Biochemist: A methionine lies among the helices of this site, with hydrophobic and charged side chains around it. The target is a DUF3077 domain-containing protein from Pseudomonas, and its partner is an 80-residue minibinder.

The target sequence is: MTAAKYKGDQSGTPRRNMFTIAPGIQPSYAIEQATKLMDCARHLNITGVMIGNRQMIWASYHLSAMVKALLEEIELNLKG

The starting binder is: MSKLERDFKKIVEKFASKIPPSKRGSLRKEVNEAFRDYKAGRVGANVVIYAFLKAQKRRLKDVSATEKISLLVQLLRLLT

Structural biologist: That methionine is the target's Met38, and the binder approaches the site with its third and fourth helices. Every structure and binding effect here is a computed prediction, with no experimental measurement behind it.

Biochemist: Call the best design so far the parent sequence. What do I49L and S70N do to it? Binder Ile49 rests on target Met38, while Ser70 only grazes target Glu75.

Structural biologist: The design comes out far behind in the prediction, with no reliable bound arrangement. Either altered branching or a larger polar group could be responsible.

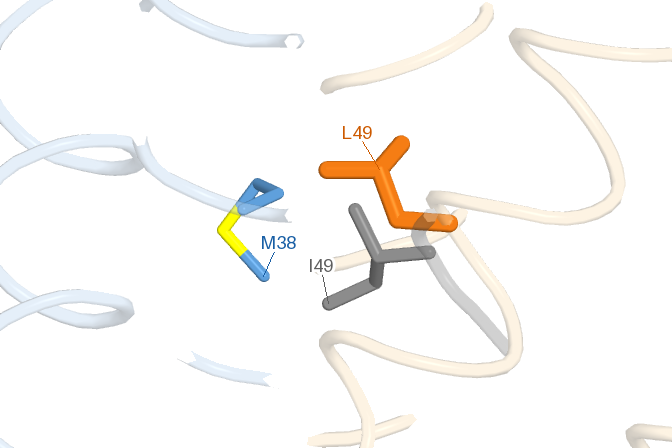
I49L overlaid on the parent's pose beside target Met38, with the old side chain gray, the new one orange and target residues blue. These views use one predicted model apiece and draw its polar contacts as dashes; the text goes by what most predictions agree on, which may be fewer bonds.

Biochemist: And S70D alone, at that glancing contact with target Glu75?

Structural biologist: Predicted binding is greatly reduced, and the binder finds no definite placement. Aspartate would put one negative charge beside another, so repulsion is plausible.

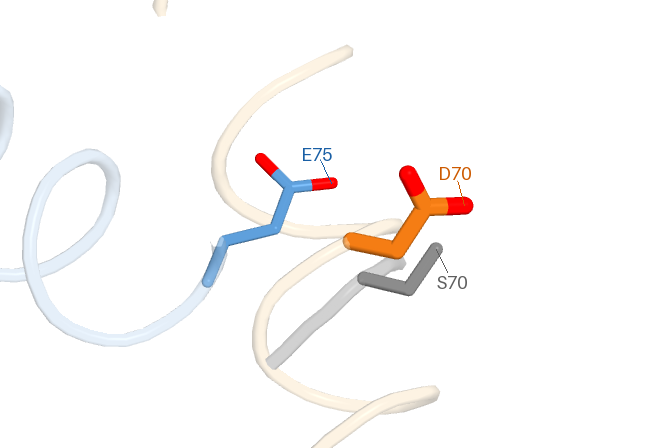
S70D beside target Glu75.

Biochemist: Binder Leu76, in helix 4, lies against target Lys68. What about L76E?

Structural biologist: It is much less likely to bind, by the model, and no convincing complex forms. One might expect a salt bridge, but lysine also has a long hydrocarbon stem, which probably suits a hydrophobic neighbour.

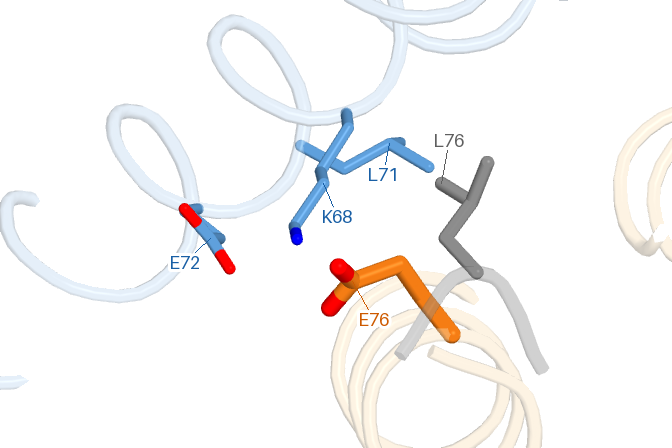
L76E near target Lys68, Leu71 and Glu72.

Biochemist: V47I and V73I each add a carbon. Binder Val47 meets target Arg42 and Ile46, and Val73 meets target Leu71, Glu72 and Glu75.

Structural biologist: Together they fall far behind in the prediction, leaving the docking uncertain. At least one position may be short of room, though I cannot say which.

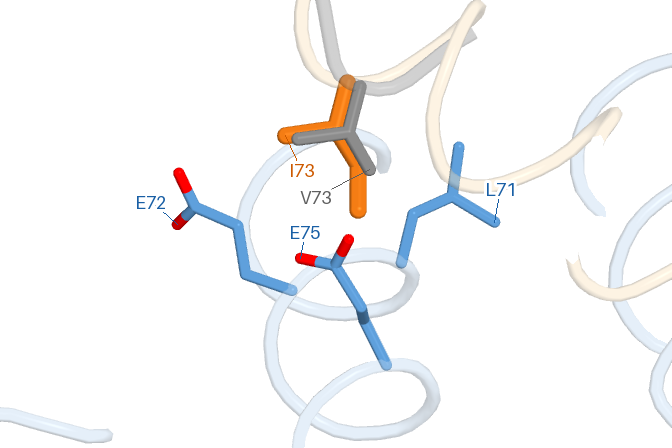
V73I with target Leu71, Glu72 and Glu75.

Biochemist: How does T66L fare, where the binder's threonine touches target Leu78?

Structural biologist: Predicted binding is essentially unchanged, so the parent sequence stays. Leucine keeps that contact, while others nearby come and go. The position seems tolerant.

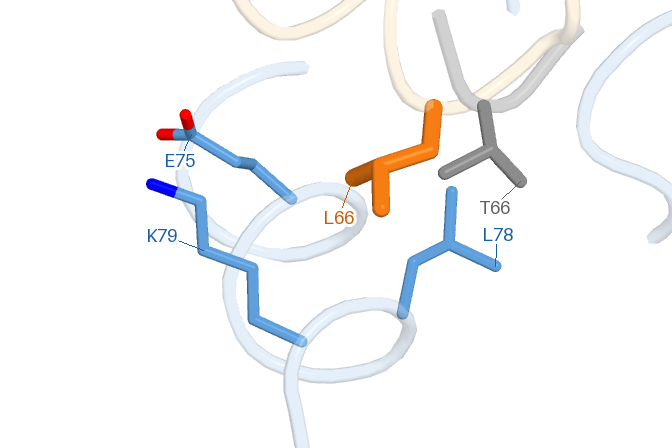
T66L near target Glu75, Leu78 and Lys79.

Biochemist: Take N46H, Y50F and V73H. Binder Asn46 touches target Ala41 and Asn45 and hydrogen-bonds to Ser60. Binder Tyr50 covers target Met38, Asp39 and Arg42, and Val73 sits against target Leu71, Glu72 and Glu75.

Structural biologist: The design comes out about level in the prediction and is not kept. His46 hydrogen-bonds to target Ser64 and the Ser60 backbone, and His73 to target Glu75. However, Phe50 leaves target Met38, binder Gly44 loses its hydrogen bond to target Asn45, and binder Arg77 its salt bridge to target Glu72. Gains and losses may cancel.

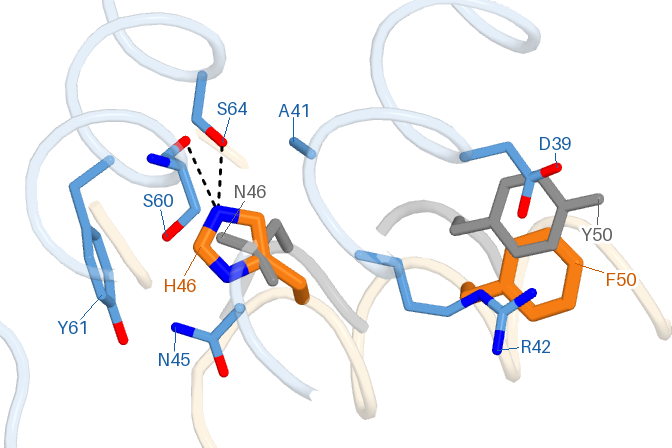
N46H and Y50F among target Asp39, Arg42, Asn45, Ser60 and Ser64.

Biochemist: What of Y50D, L53T and T80Q? Binder Tyr50 and Leu53 share target Met38, Leu53 also touches target Thr35, and Thr80 hydrogen-bonds to target Lys68.

Structural biologist: By the model, binding is far less likely, with no trustworthy pose. The helix 3 edits remove hydrophobic cover from Met38 and bring an acid near target Asp39. Both could hurt, but no edit is isolated.

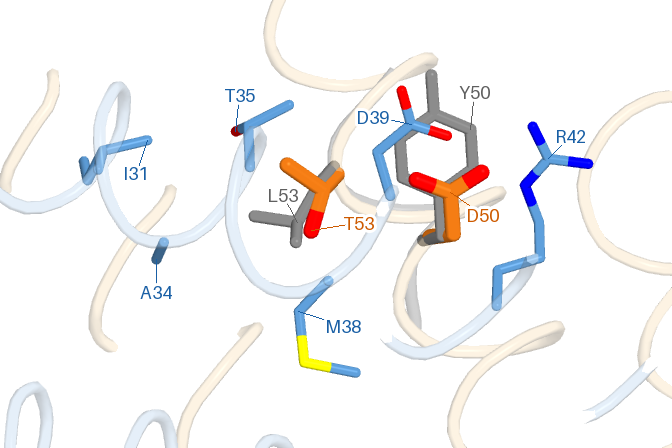
Y50D and L53T overlaid on the parent's pose, near target Thr35, Met38, Asp39 and Arg42.

Biochemist: Binder Ile69 nestles among target Pro27, Ile31 and Glu75. What happens with I69M?

Structural biologist: Predicted binding is sharply reduced, and the complex is poorly defined. Methionine is still hydrophobic, so this spot may need a compact, branched shape.

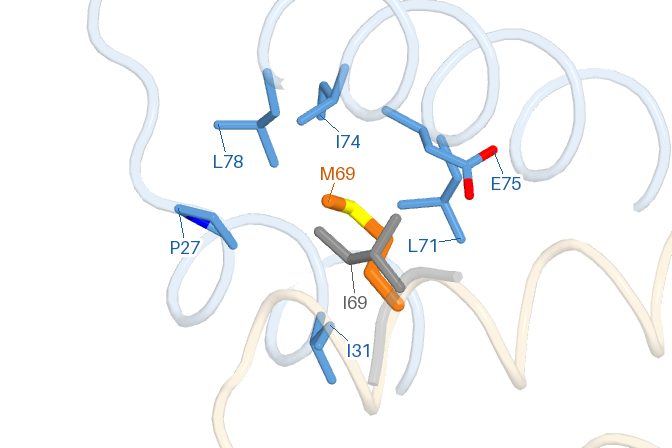
I69M among target Pro27, Ile31, Ile74 and Glu75.

Biochemist: And A65L, where the binder's alanine touches target Pro27 and Ser28?

Structural biologist: That comes out behind in the prediction. Leucine reaches the same residues, but binder Thr66 loses target Leu78 and binder Leu72 loses target Ile31. The extra bulk may nudge helix 4.

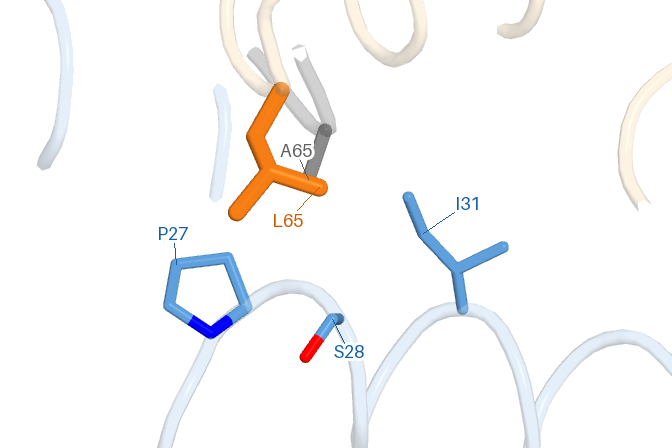
A65L beside target Pro27, Ser28 and Ile31.

Biochemist: L76K puts a positive charge where the binder's leucine meets target Lys68. What follows?

Structural biologist: The design is far less likely to bind, by the model, and cannot be placed with confidence. Since both charges fare badly here, lost hydrophobic contact is the simplest reading.

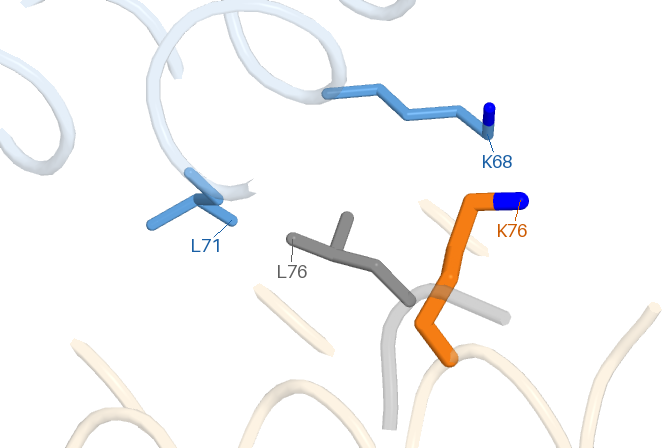
L76K near target Lys68 and Leu71.

Biochemist: N46A trims the binder asparagine that touches target Ala41 and Asn45 and hydrogen-bonds to Ser60. How does it compare?

Structural biologist: Predicted binding is greatly improved, and this becomes the parent sequence. Ala46 touches only target Ala41. Binder Ser70 gains a hydrogen bond to target Glu75, Leu76 reaches target Val67, and Leu72 shifts from target Ile31 to Leu71. Perhaps burying the amide costs more than its hydrogen bond repays, and alanine also favors a helix.

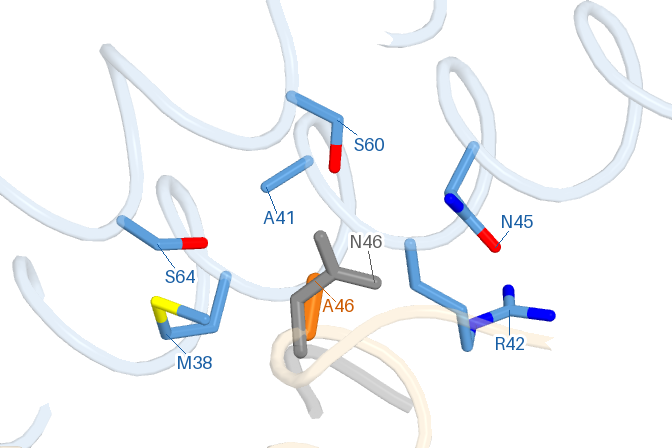
N46A with target Ala41, Asn45 and Ser60.

Biochemist: On that background, consider I69V and L76F. Binder Ile69 contacts target Pro27, Ile31 and Glu75, and Leu76 contacts target Val67 and Lys68.

Structural biologist: The pair comes out ahead in the prediction, and both are carried forward. Val69 trades target Pro27 for Ile74, while Phe76 adds target Met38 and Leu71. The ring may fill space between target helices, but the credit cannot be divided.

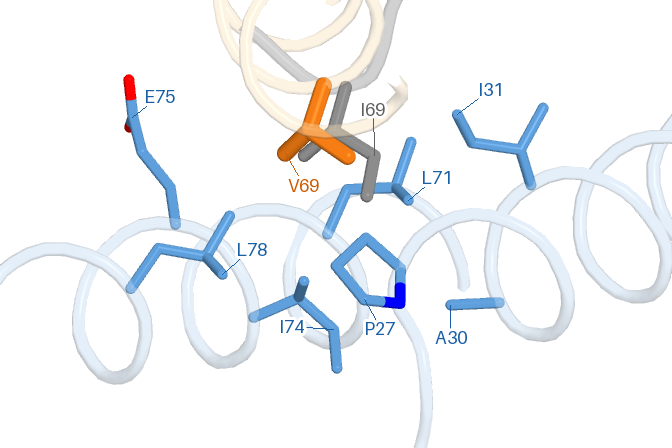
I69V among target Pro27, Ile31, Ile74 and Glu75.

Biochemist: What does Y50L do, replacing the binder's ring over target Met38, Asp39 and Arg42?

Structural biologist: Predicted binding is reduced. Leucine touches the same residues, so the contacts do not explain it. A broad ring may simply cover them better.

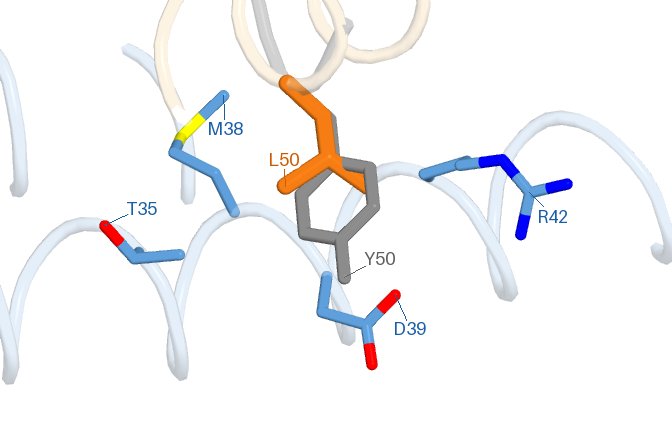
Y50L against target Met38, Asp39 and Arg42.

Biochemist: How about L72H with F76Q? Binder Leu72 is back on target Ile31, and Phe76 spans target Met38, Val67, Lys68 and Leu71.

Structural biologist: They land far behind in the prediction, without a credible docked structure. Both put polar groups against a largely hydrophobic surface, which is probably costly.

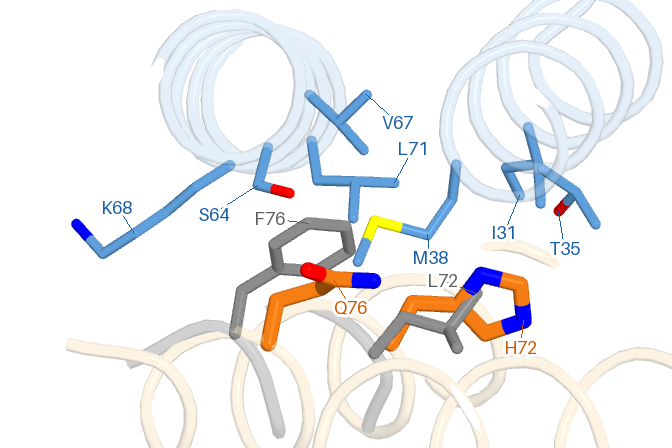
F76Q and L72H near target Ile31, Met38, Val67, Lys68 and Leu71.

Biochemist: I49F with F76T moves the binder's ring to another position. Both old residues touch target Met38.

Structural biologist: This design is much less likely to bind, by the model. Phe49 reaches target Met38 and Leu71, but Thr76 retains only target Lys68. Either the new ring cannot make up for the loss, or it fits poorly itself.

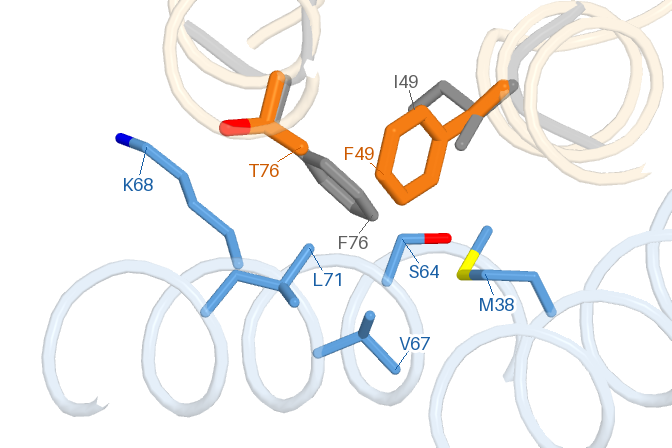
F76T and I49F around target Met38, Val67, Lys68 and Leu71.

Biochemist: What about R59Y, T66E and T80I? Binder Arg59 has no consistent target partner, Thr66 touches target Leu78, and Thr80 hydrogen-bonds to target Lys68.

Structural biologist: Predicted binding is improved, and all three enter the parent sequence. Ile80 lies against target Tyr61, Ser64, Ala65 and Lys68, with a backbone hydrogen bond to Tyr61. Glu66 adds target Pro27, Tyr59 remains unengaged, and binder Lys57 gains a salt bridge to target Glu32. The packing at the binder's end may help, though its share is unknown.

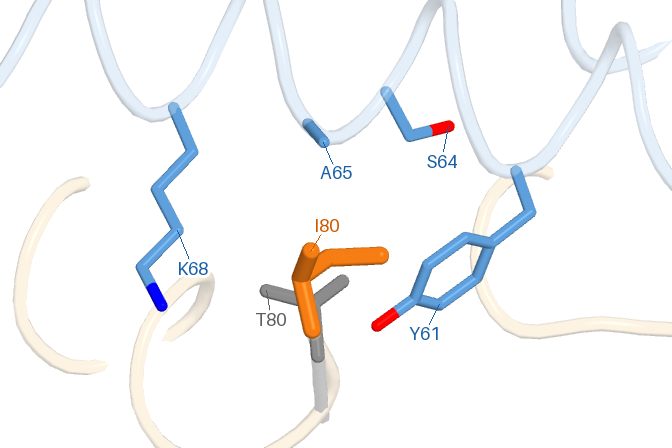
T80I with target Tyr61, Ser64, Ala65 and Lys68.

Biochemist: And E66P with F76L? Binder Glu66 touches target Pro27 and Leu78, while Phe76 still spans target Met38, Val67, Lys68 and Leu71.

Structural biologist: The design is about as likely to bind, by the model, and the parent sequence stands. Pro66 keeps the same partners, and Leu76 holds target Lys68 and Leu71. Leucine seems adequate there, unless proline offsets a loss.

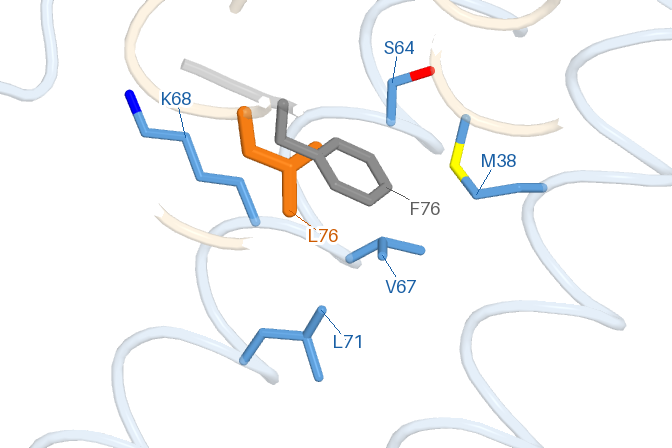
F76L near target Met38, Val67, Lys68 and Leu71.

Biochemist: Consider Y50Q, L72W and V73K. Binder Tyr50 covers target Met38, Asp39 and Arg42, Leu72 meets target Ile31, and Val73 meets target Leu71, Glu72 and Glu75.

Structural biologist: Predicted binding is greatly reduced. Gln50 hydrogen-bonds to target Asp39 but leaves Met38, and Lys73 forms a salt bridge with target Glu75 but leaves Leu71 and Glu72. Trp72 touches target Ile31 and Leu71, while binder Ala65 loses its contacts. The polar bonds may not repay the lost packing, or tryptophan may crowd helix 4.

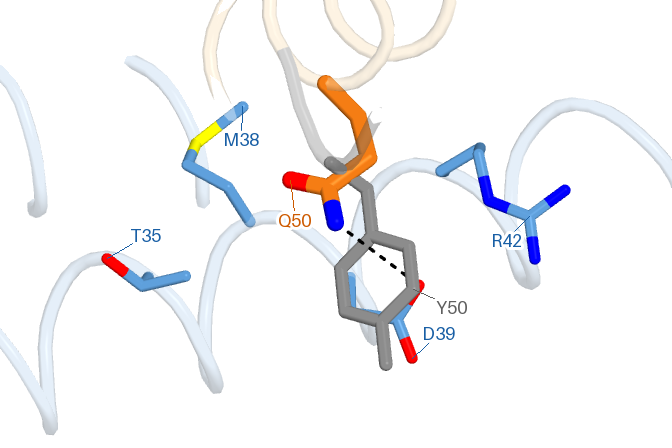
Y50Q beside target Met38, Asp39 and Arg42.

Biochemist: Which design leads overall?

Structural biologist: The one carrying N46A, R59Y, T66E, I69V, L76F and T80I. It comes out far ahead of the start in the prediction, with a confidently modelled interface.

Its sequence is: MSKLERDFKKIVEKFASKIPPSKRGSLRKEVNEAFRDYKAGRVGAAVVIYAFLKAQKRYLKDVSAEEKVSLLVQLFRLLI

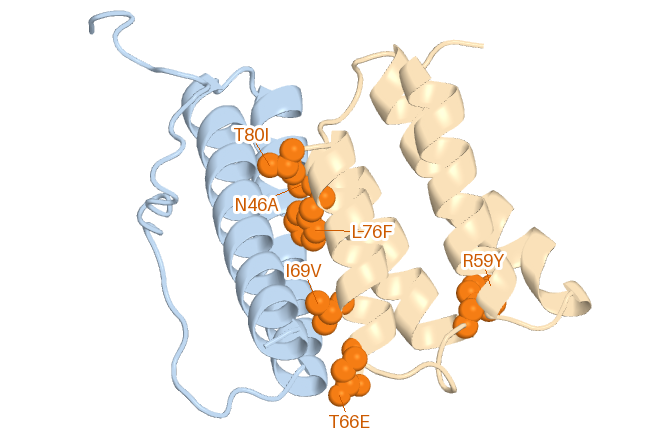
The whole final complex, with the target pale blue, the binder pale orange and side chains that differ from the start as orange spheres.

Biochemist: So what does this target want from a binder?

Structural biologist: The predictions favor closely fitted hydrophobic packing. On binder helix 3, that means alanine at 46, the clearest single gain, with Ile49, an aromatic residue at 50 and Leu53 around target Met38. On helix 4, they favor a small residue at 65, valine or isoleucine at 69, and phenylalanine or leucine at 76, while 66 is permissive. Binder Leu72, Val73 and Ile80 also appear suitable, though the evidence comes from combined edits.

They disfavor either charge at binder position 76, an acid at 70 beside target Glu75, methionine at 69 and extra bulk at 65. They also suggest avoiding new hydrogen bonds or salt bridges that come at the cost of packing on the target's Met38 and Leu71.